# Fitting an antibody to a helix-hairpin-helix protein

The starting design is an antibody Fv that sits against a helix-hairpin-helix DNA-binding motif class 1 domain-containing protein from a Latescibacteria bacterium.

Target: MIRAVEPPPADTISRKAPWGRLDLNRATEEELKDLPRIGPELARRIVSYRRENGPFRSVDDLLKVKGIGPKTLKQIRPFVEVAGK

Starting design: VH: QVQLLESGGKLVKPGGSLRLSCAASGFTYSNNQDIWIRQAPGKGLEWISYISSSGSNKIYADSLMGRFTISRDNAKNSLYLQMNSLRTEDTAVYYCARRLPFLRLYLRGEEEILHWGQGTLVTVSS VL: DIVMTQSPLSLPVTPGEPASISCRSSQSLVDFFGYDQLEWYLQKPGQSPQLLIYLATKRASGVPDRFSGSGSGTDFTLKISRVEAEDAGVYYCMQLLQIPVTFGGGTKVEIK

In silico complex, binder last:
Amino acid sequence: MIRAVEPPPADTISRKAPWGRLDLNRATEEELKDLPRIGPELARRIVSYRRENGPFRSVDDLLKVKGIGPKTLKQIRPFVEVAGK
Amino acid sequence: QVQLLESGGKLVKPGGSLRLSCAASGFTYSNNQDIWIRQAPGKGLEWISYISSSGSNKIYADSLMGRFTISRDNAKNSLYLQMNSLRTEDTAVYYCARRLPFLRLYLRGEEEILHWGQGTLVTVSS
Amino acid sequence: DIVMTQSPLSLPVTPGEPASISCRSSQSLVDFFGYDQLEWYLQKPGQSPQLLIYLATKRASGVPDRFSGSGSGTDFTLKISRVEAEDAGVYYCMQLLQIPVTFGGGTKVEIK
């Protein structure tokens, strides 16, 4: 038996969290252009991707955006998150 | 120039309810994370709640015992704190605060990444 | 939670003399980028806290050069080289590394 009583659900979140990252699913083109290696063209592609394919499920989904490879992702990763996990 | 302005603080009786508002203006970034901080008279600063930029993630101090609810309305650029079952120990000045993302600090030179409101006084007394 | 321990609690100072305030965190405040997410604030009576120092050591714009921050990791110090009357108030350290945001207990600086 793992637990007799569980706390209430989904909007109850861990009390401890790192913060200060840009939420990829809410970032505007202007906000995205502040990221390393992300110019106007790539920022537009990121916004278009999530509009056409639905929200990013993880930061790794950026690899599905044309022009974003592993090297660019490594440089962006510290600044971004997918909130709501 | 950015600004946060709290409102709604007043005198209420124990067991009562009160809703605080925080109006944000002048922020050019929409991807911000917000918190409430309170300060009882003559006491230190206490973080009490957090909300993510989307509003989907909310975290509360254990001391609140489930009595408060944070929310935001991004269309109105506003943050709220619903306070229920108020106790005398909830008497405090309540501040809203807004945090800009790390990239503003490290890549754009923004030194004040946590912006504070002016505070609103809540008094819980018979 | 990251516990912030600040000393002294009260610091009476003669104008023109130095002041030193200590802040210790229960764990490192160094972020992914190698910077200490530690800020110092001054709260004057009736006002909201005002930023003095960010990233542990950097003076905010408009803050006089008599204020300096030092330290890294878990041990931090705020120094005022020559205290002036307008420096009176309560000083707080705050960690901004993670939620919950936590504060030192405050140091009340009084001008004698």

Numbering is sequential along each chain. Both chains gather around target W19. Heavy-chain CDR-H1 meets target D23 and E31, while CDR-H3 covers target L22 and F79 and forms salt bridges with target D34.

Every structure and outcome here is computed, with nothing measured in a lab. Each step mutates the template, the best design so far.

## Light-chain L97P and I99W

In CDR-L3, L97 grazes target P18 and W19, while I99 packs on W19 and shares a backbone hydrogen bond with target A17. Are L97P and I99W tolerated together without loss of predicted affinity?

No, predicted affinity falls. W99 still meets target W19, but the A17 bond disappears, as does light-chain L96's bond to W19. Either mutation could be distorting the loop.

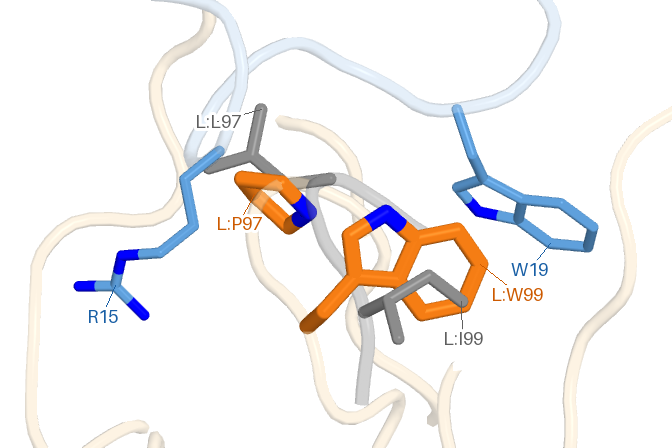
Light-chain L97P and I99W near target R15 and W19, with old side chains gray, new ones orange and target residues blue. Throughout, dashed lines are the polar contacts of just the one model drawn; some don't hold up in repeat predictions, and the text doesn't count them.

## Heavy-chain P101F

P101, in CDR-H3, lightly touches target G20 and L22. If I introduce P101F, does predicted binding go down?

Yes, it drops. The ring packs on target G20, R21 and L22, but the pose shifts and heavy-chain Q33 and F102 lose their hydrogen bonds to G20. Proline may keep the loop aligned.

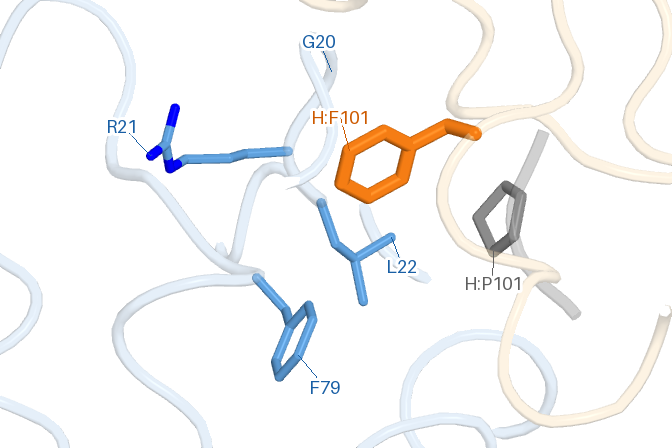
Heavy-chain P101F near target G20, R21, L22 and F79.

## Heavy-chain N31E

N31, in CDR-H1, packs on target L22 and D23 and hydrogen-bonds to D23's backbone and to target E31. Would the N31E variant be expected to lose grip?

Yes, its predicted grip loosens sharply, and no reliable pose emerges. A negative charge probably sits badly between two target acids.

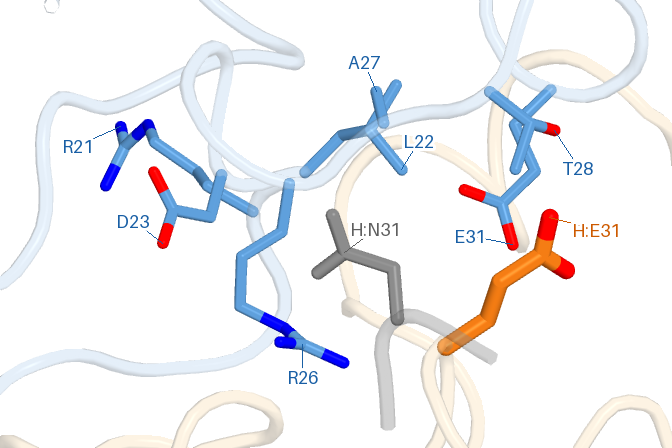
Heavy-chain N31E on the template's pose, near target D23, R26 and E31.

## Heavy-chain N31D

Aspartate matches the size of the asparagine lying against target L22, D23 and E31. Is N31D tolerated without loss of predicted affinity?

No, the predicted loss is large, again with an uncertain pose. Size alone seems insufficient: aspartate adds charge and lacks the amide's hydrogen-bond donor.

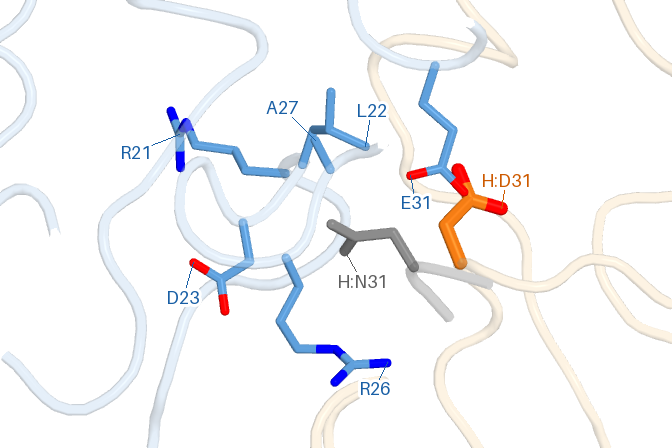
Heavy-chain N31D on the template's pose, near target L22, D23 and E31.

## Heavy-chain L103Y

L103, in CDR-H3, nestles among target L22, D34, L35 and F79. If I introduce L103Y, does predicted binding go down?

Yes, it drops, and the model cannot place the variant confidently. This mostly hydrophobic patch may lack room for tyrosine.

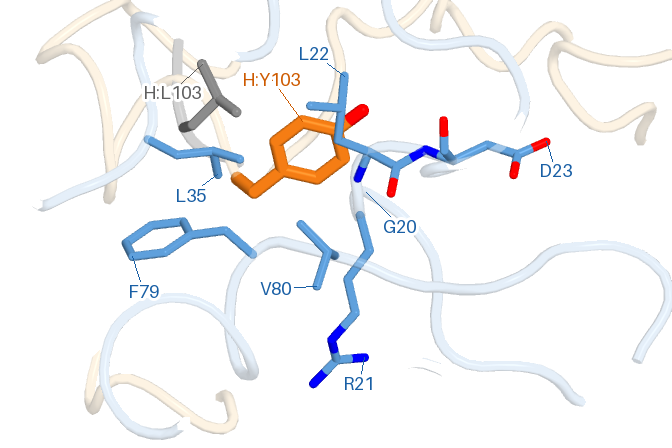
Heavy-chain L103Y on the template's pose, near target L22, L35 and F79.

## Heavy-chain S30V and light-chain I99L

S30 hydrogen-bonds to target E31 through both side chain and backbone, while I99 contacts target A17 and W19. With S30V and I99L, would the antibody be expected to lose grip?

No, its predicted grip tightens, and this becomes the template. V30 keeps the backbone bond and L99 keeps both contacts. The pose shifts, adding hydrogen bonds from heavy-chain N31 to target E31 and heavy-chain S53 to target R26. These may help, though neither mutation can be credited alone.

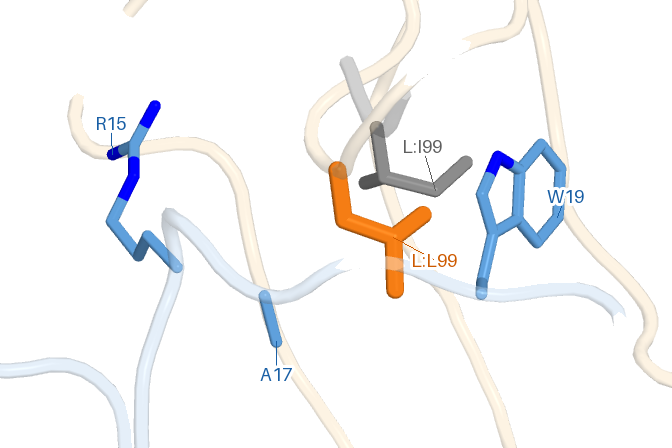
Light-chain I99L near target R15, A17 and W19.

## Heavy-chain N31F and I59V

N31 bonds to target D23 and E31, and I59, in CDR-H2, rests on target R15. Are N31F and I59V tolerated without loss of predicted affinity?

No, predicted affinity falls steeply, with no dependable pose. Phenylalanine cannot make asparagine's side-chain bonds, a plausible cause, but I59V may contribute.

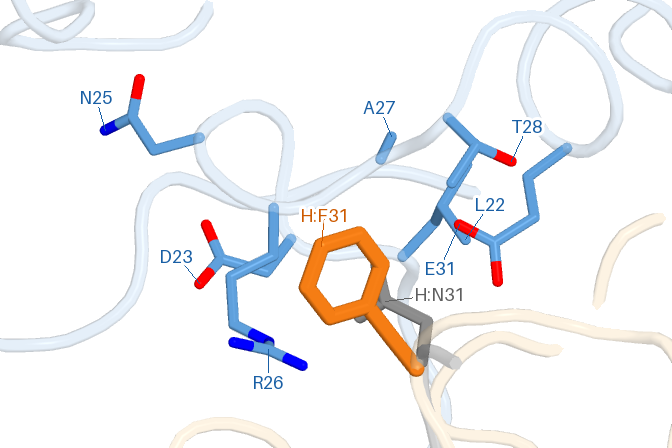
Heavy-chain N31F on the template's pose, near target D23, R26 and E31.

## Heavy-chain Y106R

Y106, in CDR-H3, packs on target F79. If I introduce Y106R, does predicted binding go down?

Yes, it drops. Arginine only brushes target F79, the pose moves, and heavy-chain L103 and L107 lose their packing on target L22 and P36. A flexible, charged side chain apparently suits this nonpolar surface poorly.

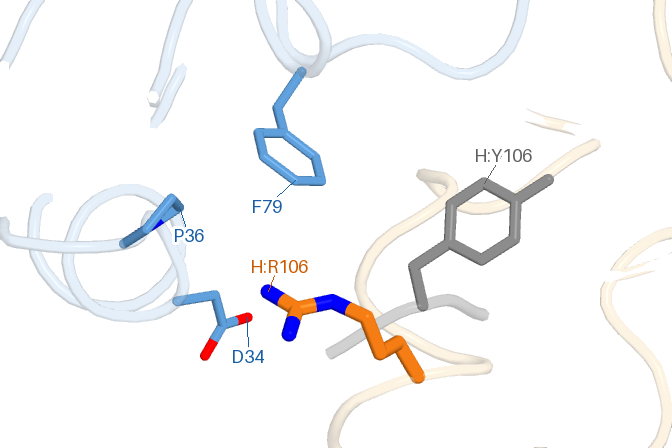
Heavy-chain Y106R near target D34, P36 and F79.

## Heavy-chain P101F with V30 and light-chain L99

In this template, P101 still just grazes target G20 and L22. Would P101F be expected to lose grip here?

Yes, its predicted grip loosens greatly, leaving no trustworthy pose. As before, the loop may need proline's rigidity or small size.

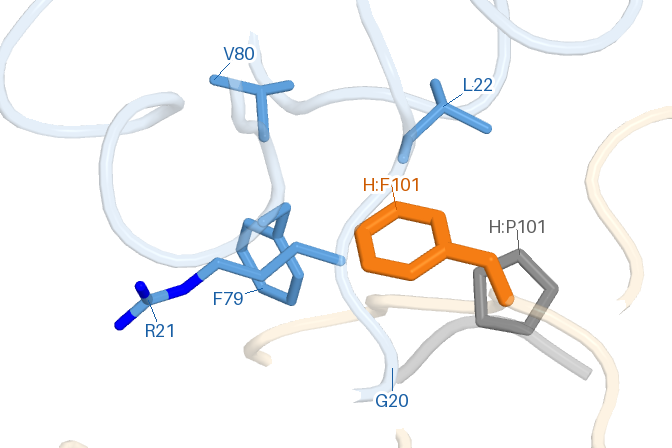
Heavy-chain P101F on the template's pose, near target G20, R21 and L22.

## Light-chain L96T

L96, in CDR-L3, packs on target W19 and hydrogen-bonds to it through the backbone. Is L96T tolerated without loss of predicted affinity?

Yes, and predicted affinity even improves, so T96 joins the template. The bond stays while the packing goes. Elsewhere, heavy-chain P101 settles on target L22 and light-chain F32 on target P8. The smaller residue may let neighboring loops seat better.

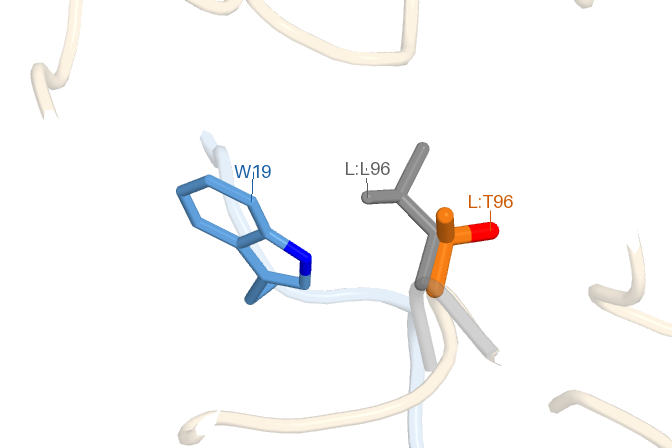
Light-chain L96T beside target W19, with the old binder laid onto the new pose.

## Heavy-chain Y106R with light-chain T96

Y106 now lies against target I2. If I introduce Y106R here, does predicted binding go down?

Yes, it drops sharply. Arginine finds no steady partner, the pose shifts, and heavy-chain Y29 loses its bond to target D34. In both settings, the aromatic ring seems the better match for a hydrophobic neighbor.

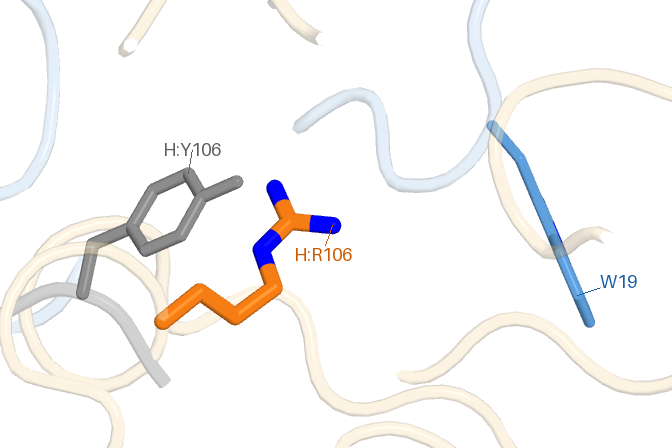
Heavy-chain Y106R and target W19, with the old binder laid onto the new pose.

## Light-chain L55Y

L55, in CDR-L2, makes glancing contact with target I2. Would the L55Y variant be expected to lose grip?

Yes, its predicted grip loosens greatly. Tyrosine makes no lasting contact, and the shifted pose loses heavy-chain hydrogen bonds to target R26 and D34. Bulk may be responsible, but the local contacts do not explain those distant losses.

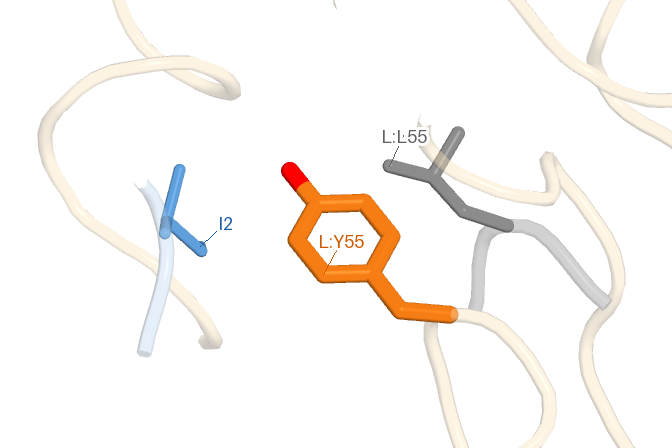
Light-chain L55Y near target I2.

## Light-chain F32I

F32, in CDR-L1, packs on target P8, K16, A17 and P78 and shares a backbone hydrogen bond with K16. Is F32I tolerated without loss of predicted affinity?

Yes, predicted affinity rises, and I32 enters the template. It trades target P78 for R15 and keeps the rest, while light-chain F33 gains target P18. A compact, branched side chain probably fits this target loop better.

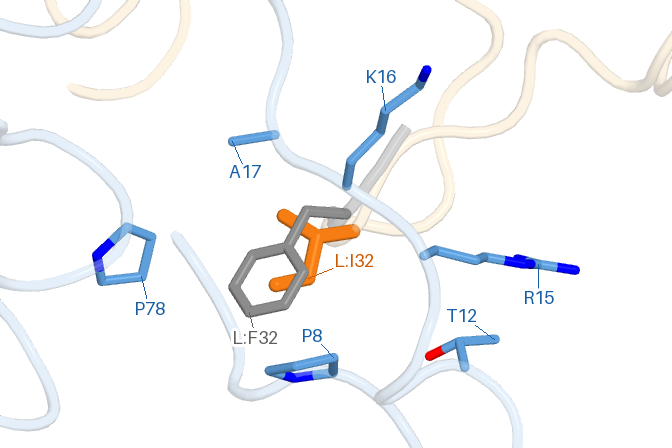
Light-chain F32I near target P8, R15, K16, A17 and P78.

## Light-chain T96L

T96 now hydrogen-bonds to target W19 through its side chain. If I restore leucine with T96L, does predicted binding go down?

Yes, it drops. Leucine packs on target W19 and bonds through its backbone, but light-chain I32 loses target P8 and heavy-chain Y106 loses target I2. Again, a small polar residue seems to allow a better overall fit.

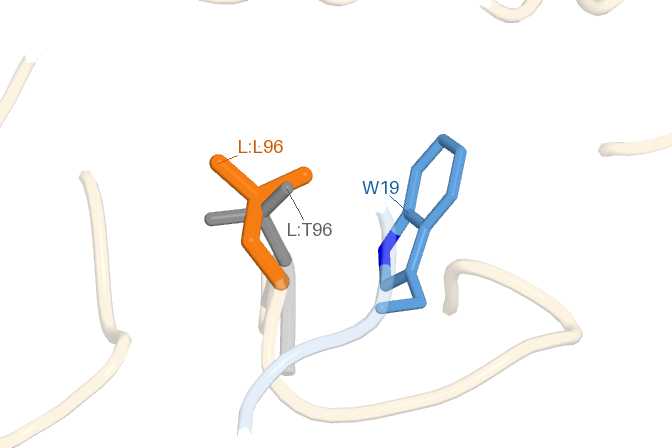
Light-chain T96L beside target W19.

## Heavy-chain F102Y

F102, in CDR-H3, packs on target A17, P18, G20, R21 and F79, with a backbone hydrogen bond to G20. Would the F102Y variant be expected to lose grip?

No, its predicted grip stays about the same, and the template keeps F102. Tyrosine retains the G20 bond and adds bonds to target R21 and the P78 backbone, while heavy-chain Y106 loses target I2. The new bonds may merely repay the cost of burying a hydroxyl.

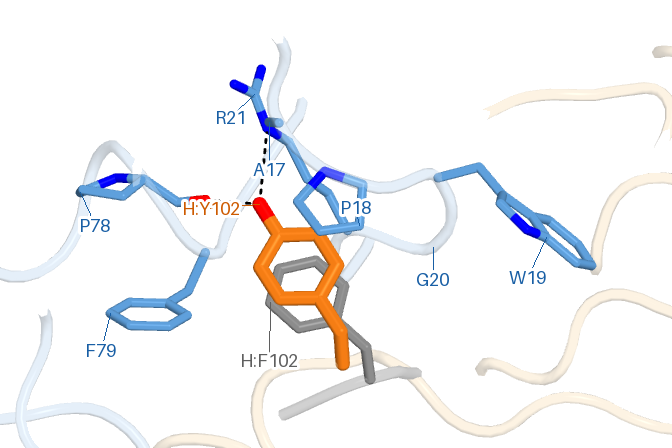
Heavy-chain F102Y near target G20, R21, P78 and F79.

## What this target wants

The best design carries heavy-chain S30V and light-chain F32I, L96T and I99L. It has a confidently modelled interface and is predicted to bind far better than the start.

Final design: VH: QVQLLESGGKLVKPGGSLRLSCAASGFTYVNNQDIWIRQAPGKGLEWISYISSSGSNKIYADSLMGRFTISRDNAKNSLYLQMNSLRTEDTAVYYCARRLPFLRLYLRGEEEILHWGQGTLVTVSS VL: DIVMTQSPLSLPVTPGEPASISCRSSQSLVDIFGYDQLEWYLQKPGQSPQLLIYLATKRASGVPDRFSGSGSGTDFTLKISRVEAEDAGVYYCMQTLQLPVTFGGGTKVEIK

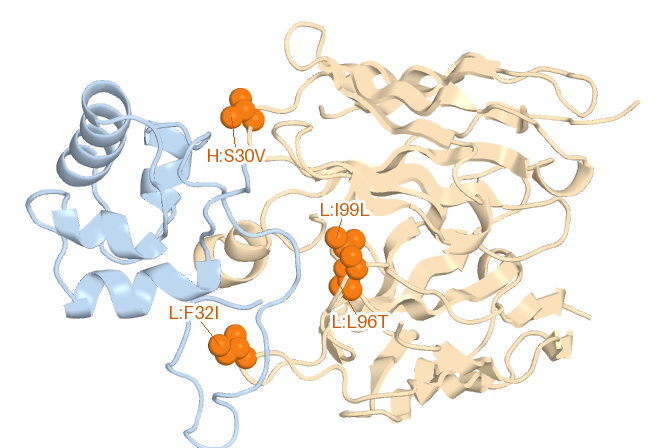
The final complex, with the target pale blue, the binder pale orange and side chains that differ from the start as orange spheres.

On the heavy chain, the predictions favor neutral, polar N31 against target D23 and E31, proline at 101, phenylalanine or tyrosine at 102 over target G20, leucine at 103 against target L22 and F79, and tyrosine at 106. Heavy-chain R104 and R108, never varied, pair with target D34.

On the light chain, they favor compact, hydrophobic I32 along target R15 to A17, with small, polar T96 and aliphatic L99 around target W19.

They disfavor acids at heavy-chain 31, arginine at heavy-chain 106, and bulky rings at heavy-chain 101 and 103 or light-chain 55. Extra contact at one position is worth little if it unseats the surrounding loops.